Side-chain swaps in an antibody Fv designed against UPF0102 protein DDY70_00505

The starting design was a 228-residue antibody Fv, placed against an arginine-rich helix and the loop that follows it in UPF0102 protein DDY70_00505 from Eubacteriales. All structures and binding outcomes here were computed, and none was measured. Residues are numbered sequentially along each chain, without an antibody numbering scheme.

Target sequence, possibly one domain of the protein: MKILDLLTPKRITGNYGEKQAAKYLRRHGYKILARNYVAAGAEIDLVARTRDTTVFVEVKTRREGHESPCEPRPASAVTPEKQRKIISAARAFMRRERAVSRLRFDIAEVILYDEKKPKVKEIRHLISAFSLDTAYQR

Starting heavy and light chains: VH: QVQLQESGPGLVKPSETLSLTCAVSGYSILRLLYTGWIRQPPGKGLEWIGSIYALVLTDYNPSLKSRVTISVDTSKNQFSLKLSSVTAADTAVYYCAGETSTVPGAENWGQGTLVTVSS VL: QSVLTQPPSVSAAPGQKVTISCSGSSSNIGSNYVSWYQQLPGTAPKLLIYDNNKRPSGIPDRFSGSKSGTSATLGITGLQTGDEADYYCGTWDDSNDLVFGGGTKLEIK

Predicted complex (target, then binder):
Amino acid sequence: MKILDLLTPKRITGNYGEKQAAKYLRRHGYKILARNYVAAGAEIDLVARTRDTTVFVEVKTRREGHESPCEPRPASAVTPEKQRKIISAARAFMRRERAVSRLRFDIAEVILYDEKKPKVKEIRHLISAFSLDTAYQR
Amino acid sequence: QVQLQESGPGLVKPSETLSLTCAVSGYSILRLLYTGWIRQPPGKGLEWIGSIYALVLTDYNPSLKSRVTISVDTSKNQFSLKLSSVTAADTAVYYCAGETSTVPGAENWGQGTLVTVSS
Amino acid sequence: QSVLTQPPSVSAAPGQKVTISCSGSSSNIGSNYVSWYQQLPGTAPKLLIYDNNKRPSGIPDRFSGSKSGTSATLGITGLQTGDEADYYCGTWDDSNDLVFGGGTKLEIK
């Protein structure tokens, strides 16, 4: 099996990882406001709320030991282009839902055991993983 | 009870900067959901200039973006419009508008102020 | 030219019903909430309908809104001479721009 064939989990594994990220956030005091929110030509995996902040979460699901050696970035990094898309969709969310809050952009990295049946090994929650400044620097 | 009122010069020379202020009374600007500026050339339709959502997210009409700045002065309960390098095409009635955060659909517009760009 | 298309005018007699259409695309009306505004002669626009079909406080229920696909419709029943005005639709688009229709003049004959 080539290492490149393991760079992206299948849709079924992605759906499992997203559900597990949502459960993790609920256990840590977040209220889930939306899942797979589509706006402004983009999709936000999870929208959550904590106190005075609306949190837009990109979920990255992968199996343990299957990192991309071609891009050894910090785990769960999101490209500036993807960041801009998420920010645009987040702005639409705020208007439609009339949310009055701070905005925060997080990454939830769901790491599964390398087994046929999906099983969570670890969830890494990267708070404030990106912002308007990092998305528009280029 | 929320009232918005535009103020500023009614006559601006070409190439200069159009500057307007919207005074908000009866409500704190800190509690507005969004604030914005819309203009209407005489006998024509409405054109969005720009807006600020929850005092954090500013958006501008792409056709005006290079010339427009919207700002907020929370201590005076006011927000402002600056439009640089004006031409006769910028002659219009300028409206400020805002929506309260506590009542959905409670959108209030100022009466409008005509700004003429003329030599 | 307006991003959203409205008929330039419509007319009806007092007591009758009229609809005003607003046509857009999947990137504006199709994926975003629509608002409707009434502008009486010489006055500022006033919000009539928000969130496609909701009325602000003080707007009578003879004003209604609907949205289907990439089109929105304002309905006015029981027409009164005081309804003679310009009517605008507005919506946000997927680029977070606010866009308006060109306006429809309602004449009561």

The target's helix presented Arg91, Met94, Arg95 and Arg96, its loop carried Arg98, Ala99 and Val100, and Leu103 lay on a strand. Heavy-chain CDR-H2 covered Arg91, Met94, Arg95 and Leu103, while light-chain CDR-L1 met Arg96 and CDR-L3 met Arg95. Heavy-chain Glu99 and light-chain Asp51 both formed salt bridges with target Arg98. Each variant was compared with the parent sequence, meaning the best design up to that point.

The first variant combined heavy-chain L57F with light-chain N32Y. Leu57, in CDR-H2, had rested against target Arg91 and Leu103, and Asn32, in CDR-L1, had hydrogen-bonded to target Arg96. The pair came out as probably looser than the parent sequence. No reliable pose emerged, and this variant alone could not show which swap was responsible.

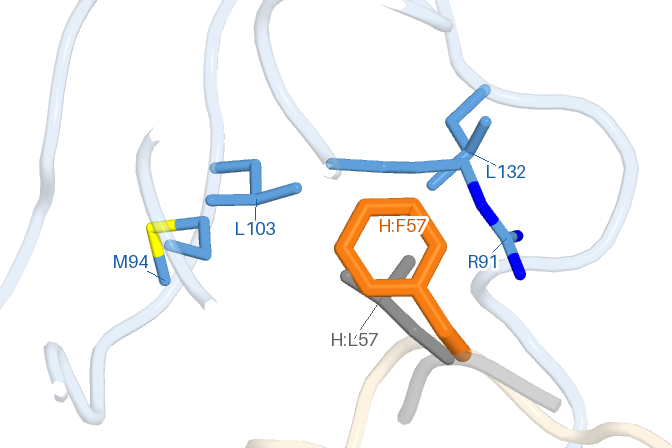
Heavy-chain L57F near target Arg91, Met94, Leu103 and Leu132, with the old side chain in gray, the new one in orange and target residues in blue. These views use one predicted model apiece and draw its polar contacts as dashes; the text counts only contacts that most of the models share.

Heavy-chain L57K put a lysine in place of that same leucine against target Arg91 and Leu103. The binder ended up with far worse predicted binding and no dependable pose. A positive charge was presumably unwelcome between an arginine and a nonpolar leucine.

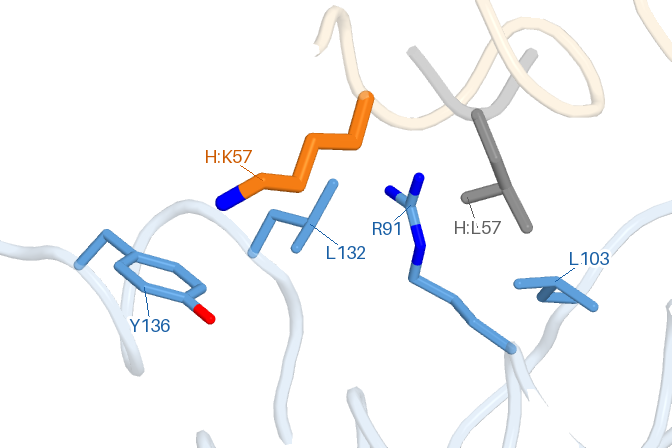
Heavy-chain L57K with target Arg91, Leu103, Leu132 and Tyr136.

Heavy-chain L32W enlarged a CDR-H1 leucine that had no lasting contact with the target. With this swap, the binder was predicted to hold the target more loosely. The complex could not be placed with confidence, and the contacts offered no explanation.

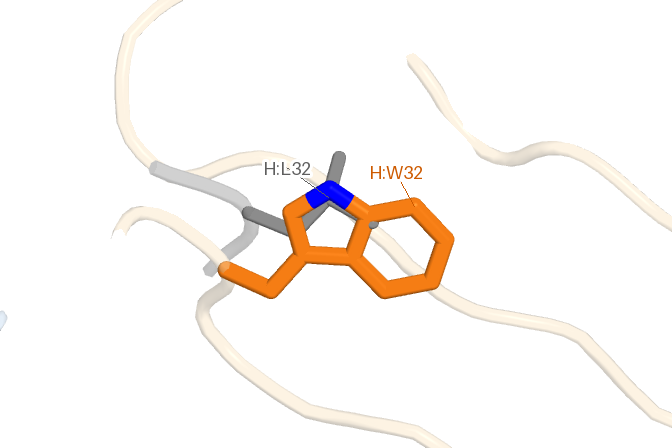
Heavy-chain L32W, with no target residue near enough to draw.

Light-chain Y50S cut down a framework tyrosine that had lain against target Arg98. There was reason to expect much weaker binding, and no trustworthy pose was found. An aromatic ring can support an arginine's flat, charged end, and serine was probably too small to do that job.

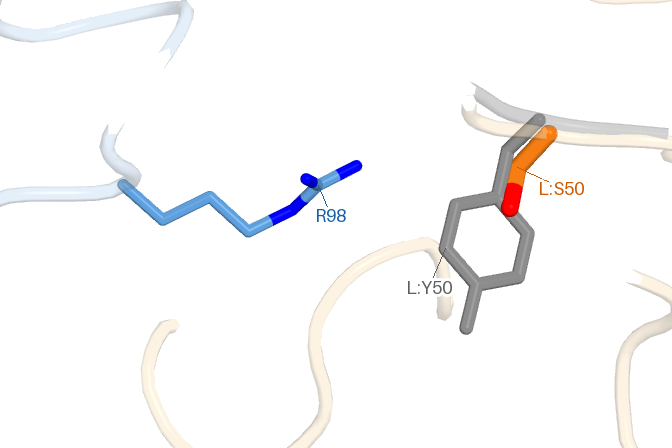
Light-chain Y50S beside target Arg98, with the variant laid onto the earlier design's pose.

Light-chain D94G removed a CDR-L3 side chain that had touched target Ala40. In the model, this appeared to leave the binder worse at binding, with an uncertain pose. The swap may have cost a useful negative charge near a basic surface, or glycine may have made the loop too flexible.

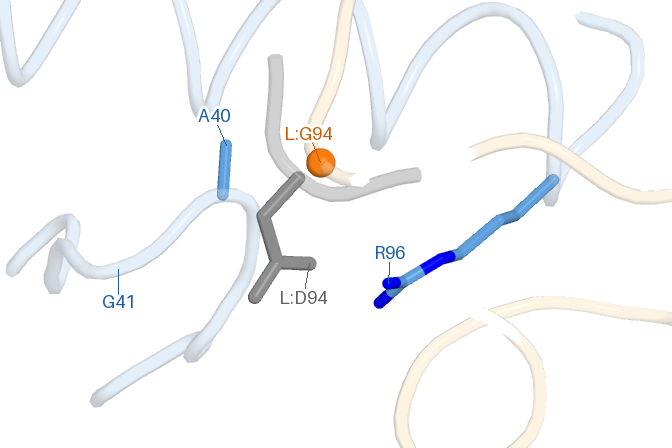
Light-chain D94G with target Ala40, Gly41 and Arg96, the variant laid onto the earlier design's pose.

Heavy-chain L33Y replaced a CDR-H1 leucine that had leaned on target Arg98. The variant was flagged as probably far looser than the parent sequence. Without a reliable pose the cause stayed uncertain, but the longer, rigid tyrosine may have crowded the target's loop.

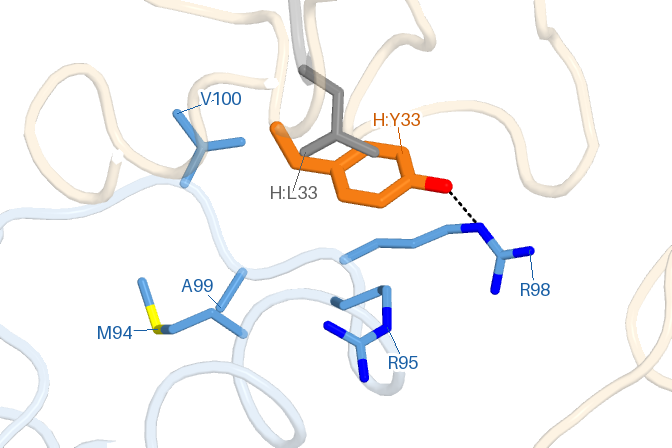
Heavy-chain L33Y with target Met94, Arg95, Arg98, Ala99 and Val100.

Heavy-chain D59W exchanged the CDR-H2 aspartate that had formed a salt bridge with target Arg91. Predicted binding ended up much worse, and the model settled on no clear arrangement. Tryptophan both removed the arginine's charge partner and added considerable bulk, and either could have hurt.

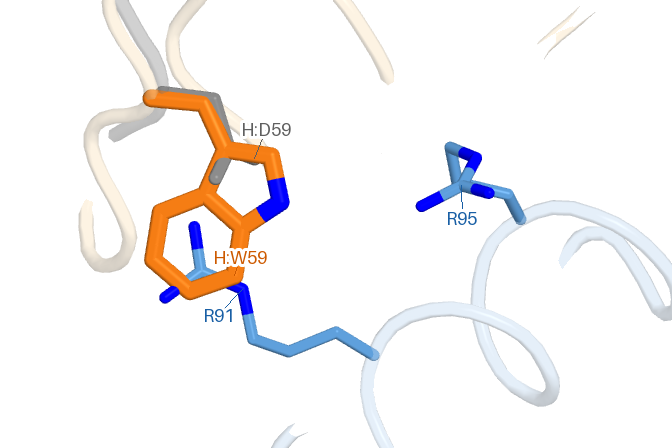
Heavy-chain D59W near target Arg91 and Arg95, with the variant laid onto the earlier design's pose.

Heavy-chain L57F was then tried alone, again replacing the leucine on target Arg91 and Leu103. This time the binder was predicted to grip the target more tightly, and the variant became the parent sequence. Phe57 kept both contacts and added target Met94 and Arg95. Nearby, heavy-chain Val56 reached target Leu103, and heavy-chain Pro104 met target Arg98. The broad, uncharged ring likely covered this partly nonpolar patch better than leucine or lysine could. The result also pointed to light-chain N32Y as the liability in the first variant.

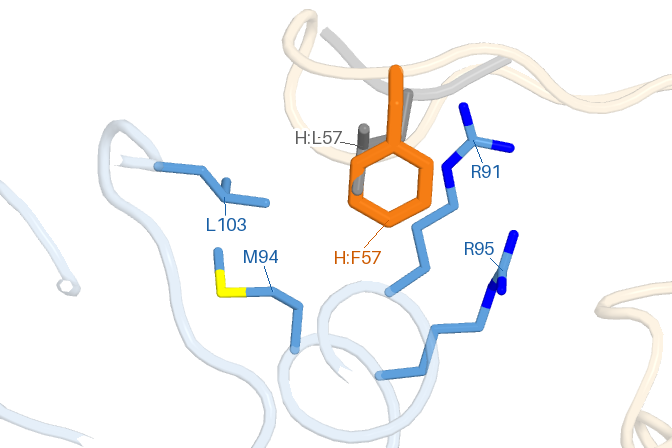
Heavy-chain L57F with target Arg91, Met94, Arg95 and Leu103.

The next variant paired heavy-chain S51F with light-chain S31K. Ser51, in CDR-H2, had only grazed target Arg95, while Ser31, in CDR-L1, had made a backbone hydrogen bond to target Arg96. Binding was expected to be far weaker, and no convincing pose appeared. Phenylalanine may not have fitted the small serine site, or lysine may have been repelled by Arg96, but the two effects could not be separated.

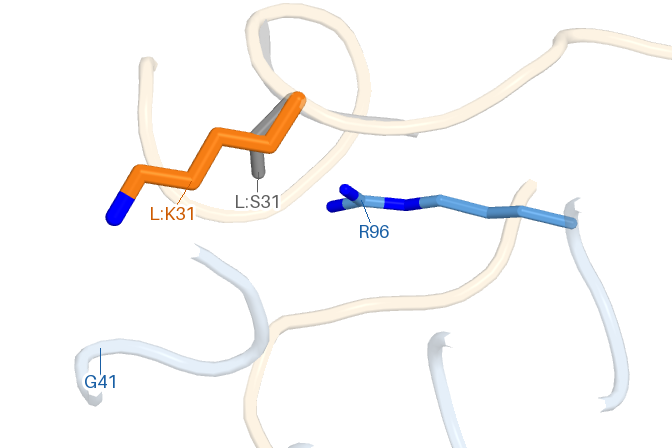
Light-chain S31K near target Gly41 and Arg96, with the variant laid onto the earlier design's pose.

Heavy-chain Y53F and A54L changed two neighbors in CDR-H2. Tyr53 had sat against target Met94 and Arg95 and hydrogen-bonded to the backbone of Met94 and Ala99, while Ala54 had made no consistent contact. In the model, the pair appeared to leave the binder better at binding, and both swaps were carried forward.

Phe53 gave up the hydrogen bonds but lay against target Arg91, Met94 and Arg95, and Leu54 reached target Met94, Val100 and Leu103. Heavy-chain Phe57 traded target Met94 and Arg95 for Ile87 and Leu132. Heavy-chain Ser101 picked up target Val100, while heavy-chain Val56 lost target Leu103. Wider nonpolar coverage plausibly outweighed the lost hydrogen bonds, although neither swap could be credited alone.

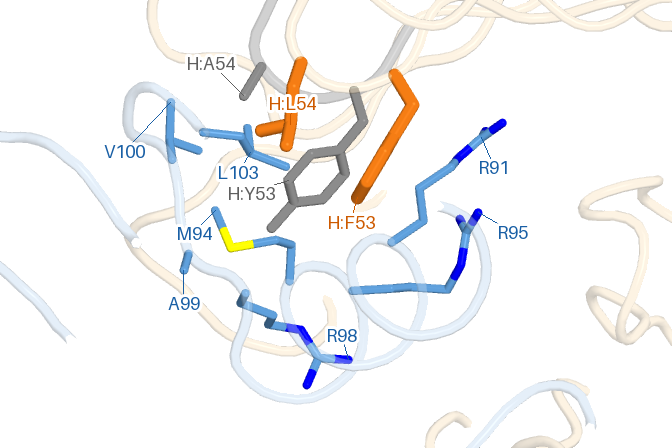
Heavy-chain Y53F and A54L with target Arg91, Met94, Arg95, Arg98, Ala99, Val100 and Leu103.

Heavy-chain L54F enlarged the new leucine among target Met94, Val100 and Leu103. It was flagged as probably much looser than the parent sequence. Phe54 kept Met94 and Val100 but lost Leu103, and neighboring Phe53 came off target Arg91. Light-chain Asn32 regained a hydrogen bond to target Arg96, which evidently did not compensate. The site seemed to suit a branched aliphatic side chain, with a rigid ring disturbing the packing around it.

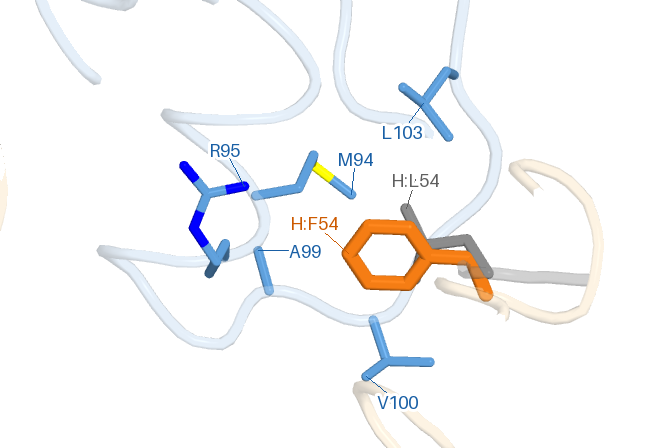
Heavy-chain L54F with target Met94, Arg95, Ala99, Val100 and Leu103.

Light-chain N96W replaced a CDR-L3 asparagine that, in this parent sequence, rested on target Arg91. The binder ended up with about the same predicted binding, and the swap was not kept. Trp96 touched target Arg91, Ala92 and Arg95, so there was room for it, but the broader contact brought no apparent benefit.

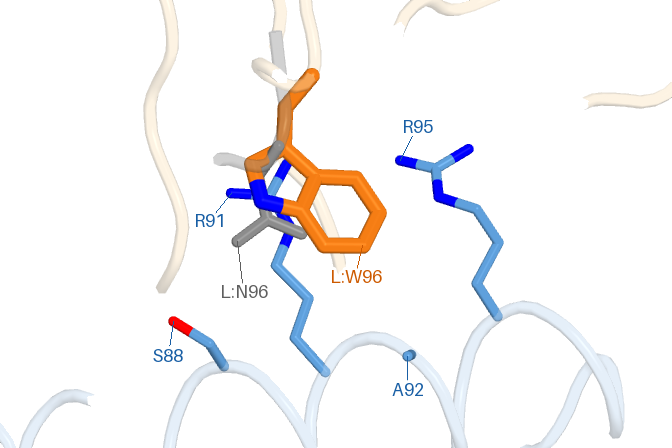
Light-chain N96W with target Ser88, Arg91, Ala92 and Arg95.

Heavy-chain F53E put an acid in place of the ring lying on target Arg91, Met94 and Arg95. With it, the binder was predicted to bind more loosely. Glu53 formed salt bridges with both arginines but lost Met94, which tyrosine and phenylalanine had each covered. Shielding the methionine seemed to matter more than pairing charges, perhaps because glutamate must give up bound water to enter an interface.

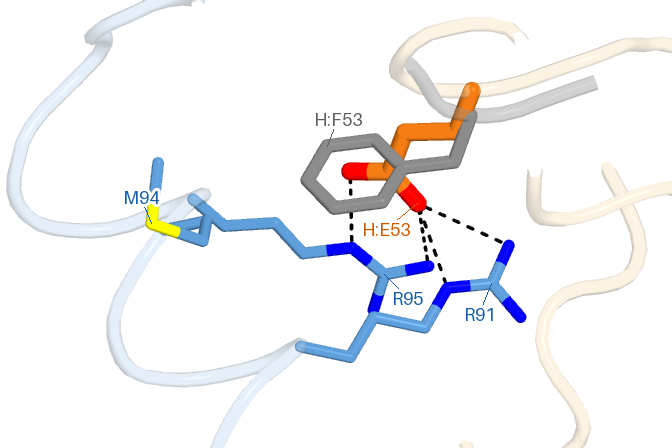
Heavy-chain F53E with target Arg91, Met94 and Arg95.

Heavy-chain P104M was combined with light-chain D51N. Pro104, in CDR-H3, now only brushed target Arg98, while Asp51, in CDR-L2, formed a salt bridge with it. Binding was expected to be neither stronger nor weaker, and the parent sequence stayed. Met104 and Asn51 each made only marginal contact with Arg98. The lost bridge may have been dispensable because heavy-chain Glu99 could also pair with that arginine, though compensation by the methionine could not be excluded.

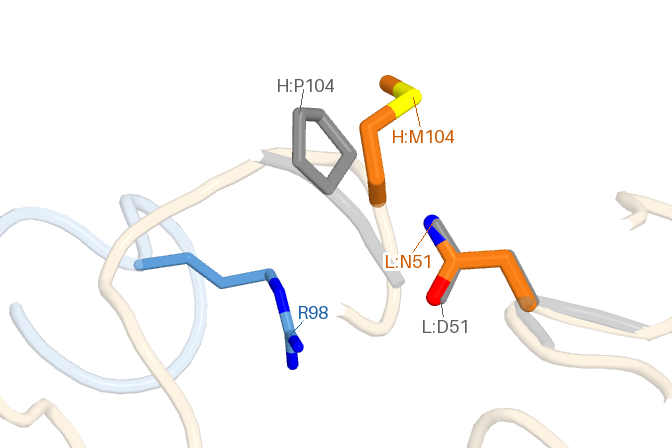
Light-chain D51N and heavy-chain P104M around target Arg98, with the old binder laid onto the new pose.

Heavy-chain L32W was tried again, now with Leu32 just skimming target Val100. In the model, it appeared to leave the binder better at binding, and this became the parent sequence. Trp32 also only skimmed Val100, so direct contacts did not explain the gain. The same swap had been unfavorable before CDR-H2 was changed, which suggested that its effect depended on the surrounding binder residues.

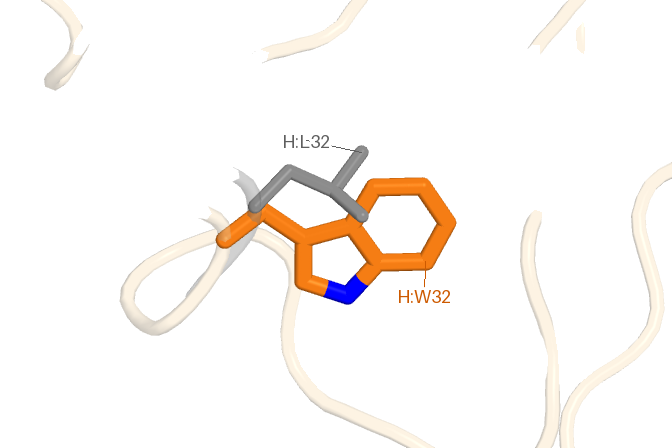
Heavy-chain L32W, with no target residue within drawing range.

Heavy-chain A106T altered a CDR-H3 alanine that had no regular contact with the target. It came out as probably indistinguishable from the parent sequence and was not kept. Thr106 stayed off the target too, although heavy-chain Pro104 settled against target Arg98. A small change away from the contact surface was apparently tolerated.

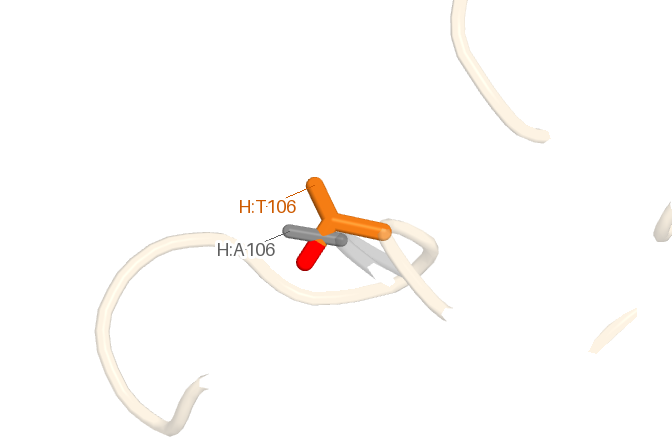
Heavy-chain A106T, with no target residue close enough to show.

Heavy-chain A106T was also paired with light-chain N32Y, at a point when neither Ala106 nor Asn32 held a steady contact. Predicted binding ended up worse. Thr106 again stayed clear, and Tyr32 made only glancing contact with target Ala40 and Ala92. Since A106T alone had been neutral, the tyrosine was the likelier cause, as in the first variant, though these contacts did not show why.

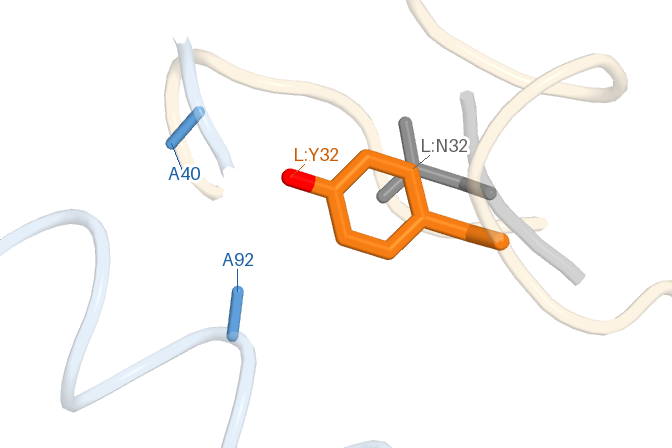
Light-chain N32Y with target Ala40 and Ala92.

The best design overall carried heavy-chain L32W, Y53F, A54L and L57F, with the light chain unchanged. It was predicted to bind far better than the starting design, although its modelled interface was only moderately confident.

Its heavy and light chains: VH: QVQLQESGPGLVKPSETLSLTCAVSGYSILRWLYTGWIRQPPGKGLEWIGSIFLLVFTDYNPSLKSRVTISVDTSKNQFSLKLSSVTAADTAVYYCAGETSTVPGAENWGQGTLVTVSS VL: QSVLTQPPSVSAAPGQKVTISCSGSSSNIGSNYVSWYQQLPGTAPKLLIYDNNKRPSGIPDRFSGSKSGTSATLGITGLQTGDEADYYCGTWDDSNDLVFGGGTKLEIK

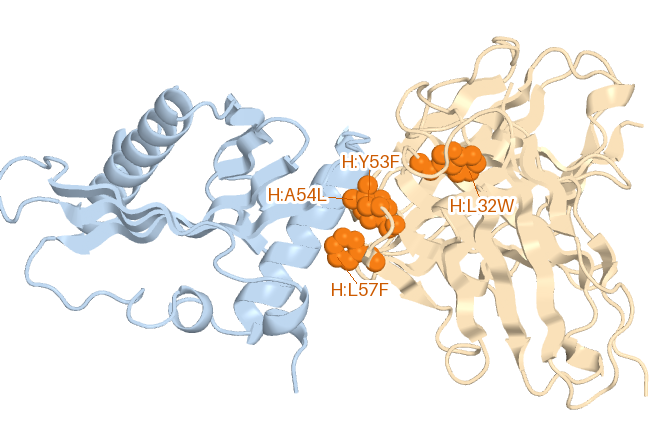
The whole final complex, with the target in pale blue, the binder in pale orange and the side chains that differ from the start as orange spheres.

Taken together, the predictions favored nonpolar coverage from CDR-H2, flanked by partners for the target's arginines. In the best design, heavy-chain Phe53 covered target Arg91, Met94 and Arg95, Leu54 met Met94 and Val100, and Phe57 spanned Ile87, Arg91, Leu103 and Leu132. That meant rings at positions 53 and 57, with a medium aliphatic side chain at 54. Heavy-chain Trp32 was favored only once those were in place.

Around that core, the predictions favored keeping heavy-chain Asp59 for target Arg91, heavy-chain Leu33 and light-chain Tyr50 near target Arg98, and light-chain Asp94. Heavy-chain Glu99 on Arg98, light-chain Tyr33 on Arg96 and light-chain Trp92 on Arg95 persisted but were never varied. The predictions went against glutamate at heavy-chain 53, lysine at 57, the aromatic replacements tried at 33, 54 and 59, and probably tyrosine at light-chain 32. Even on this arginine-rich surface, they did not favor new salt bridges that came at the cost of nonpolar packing.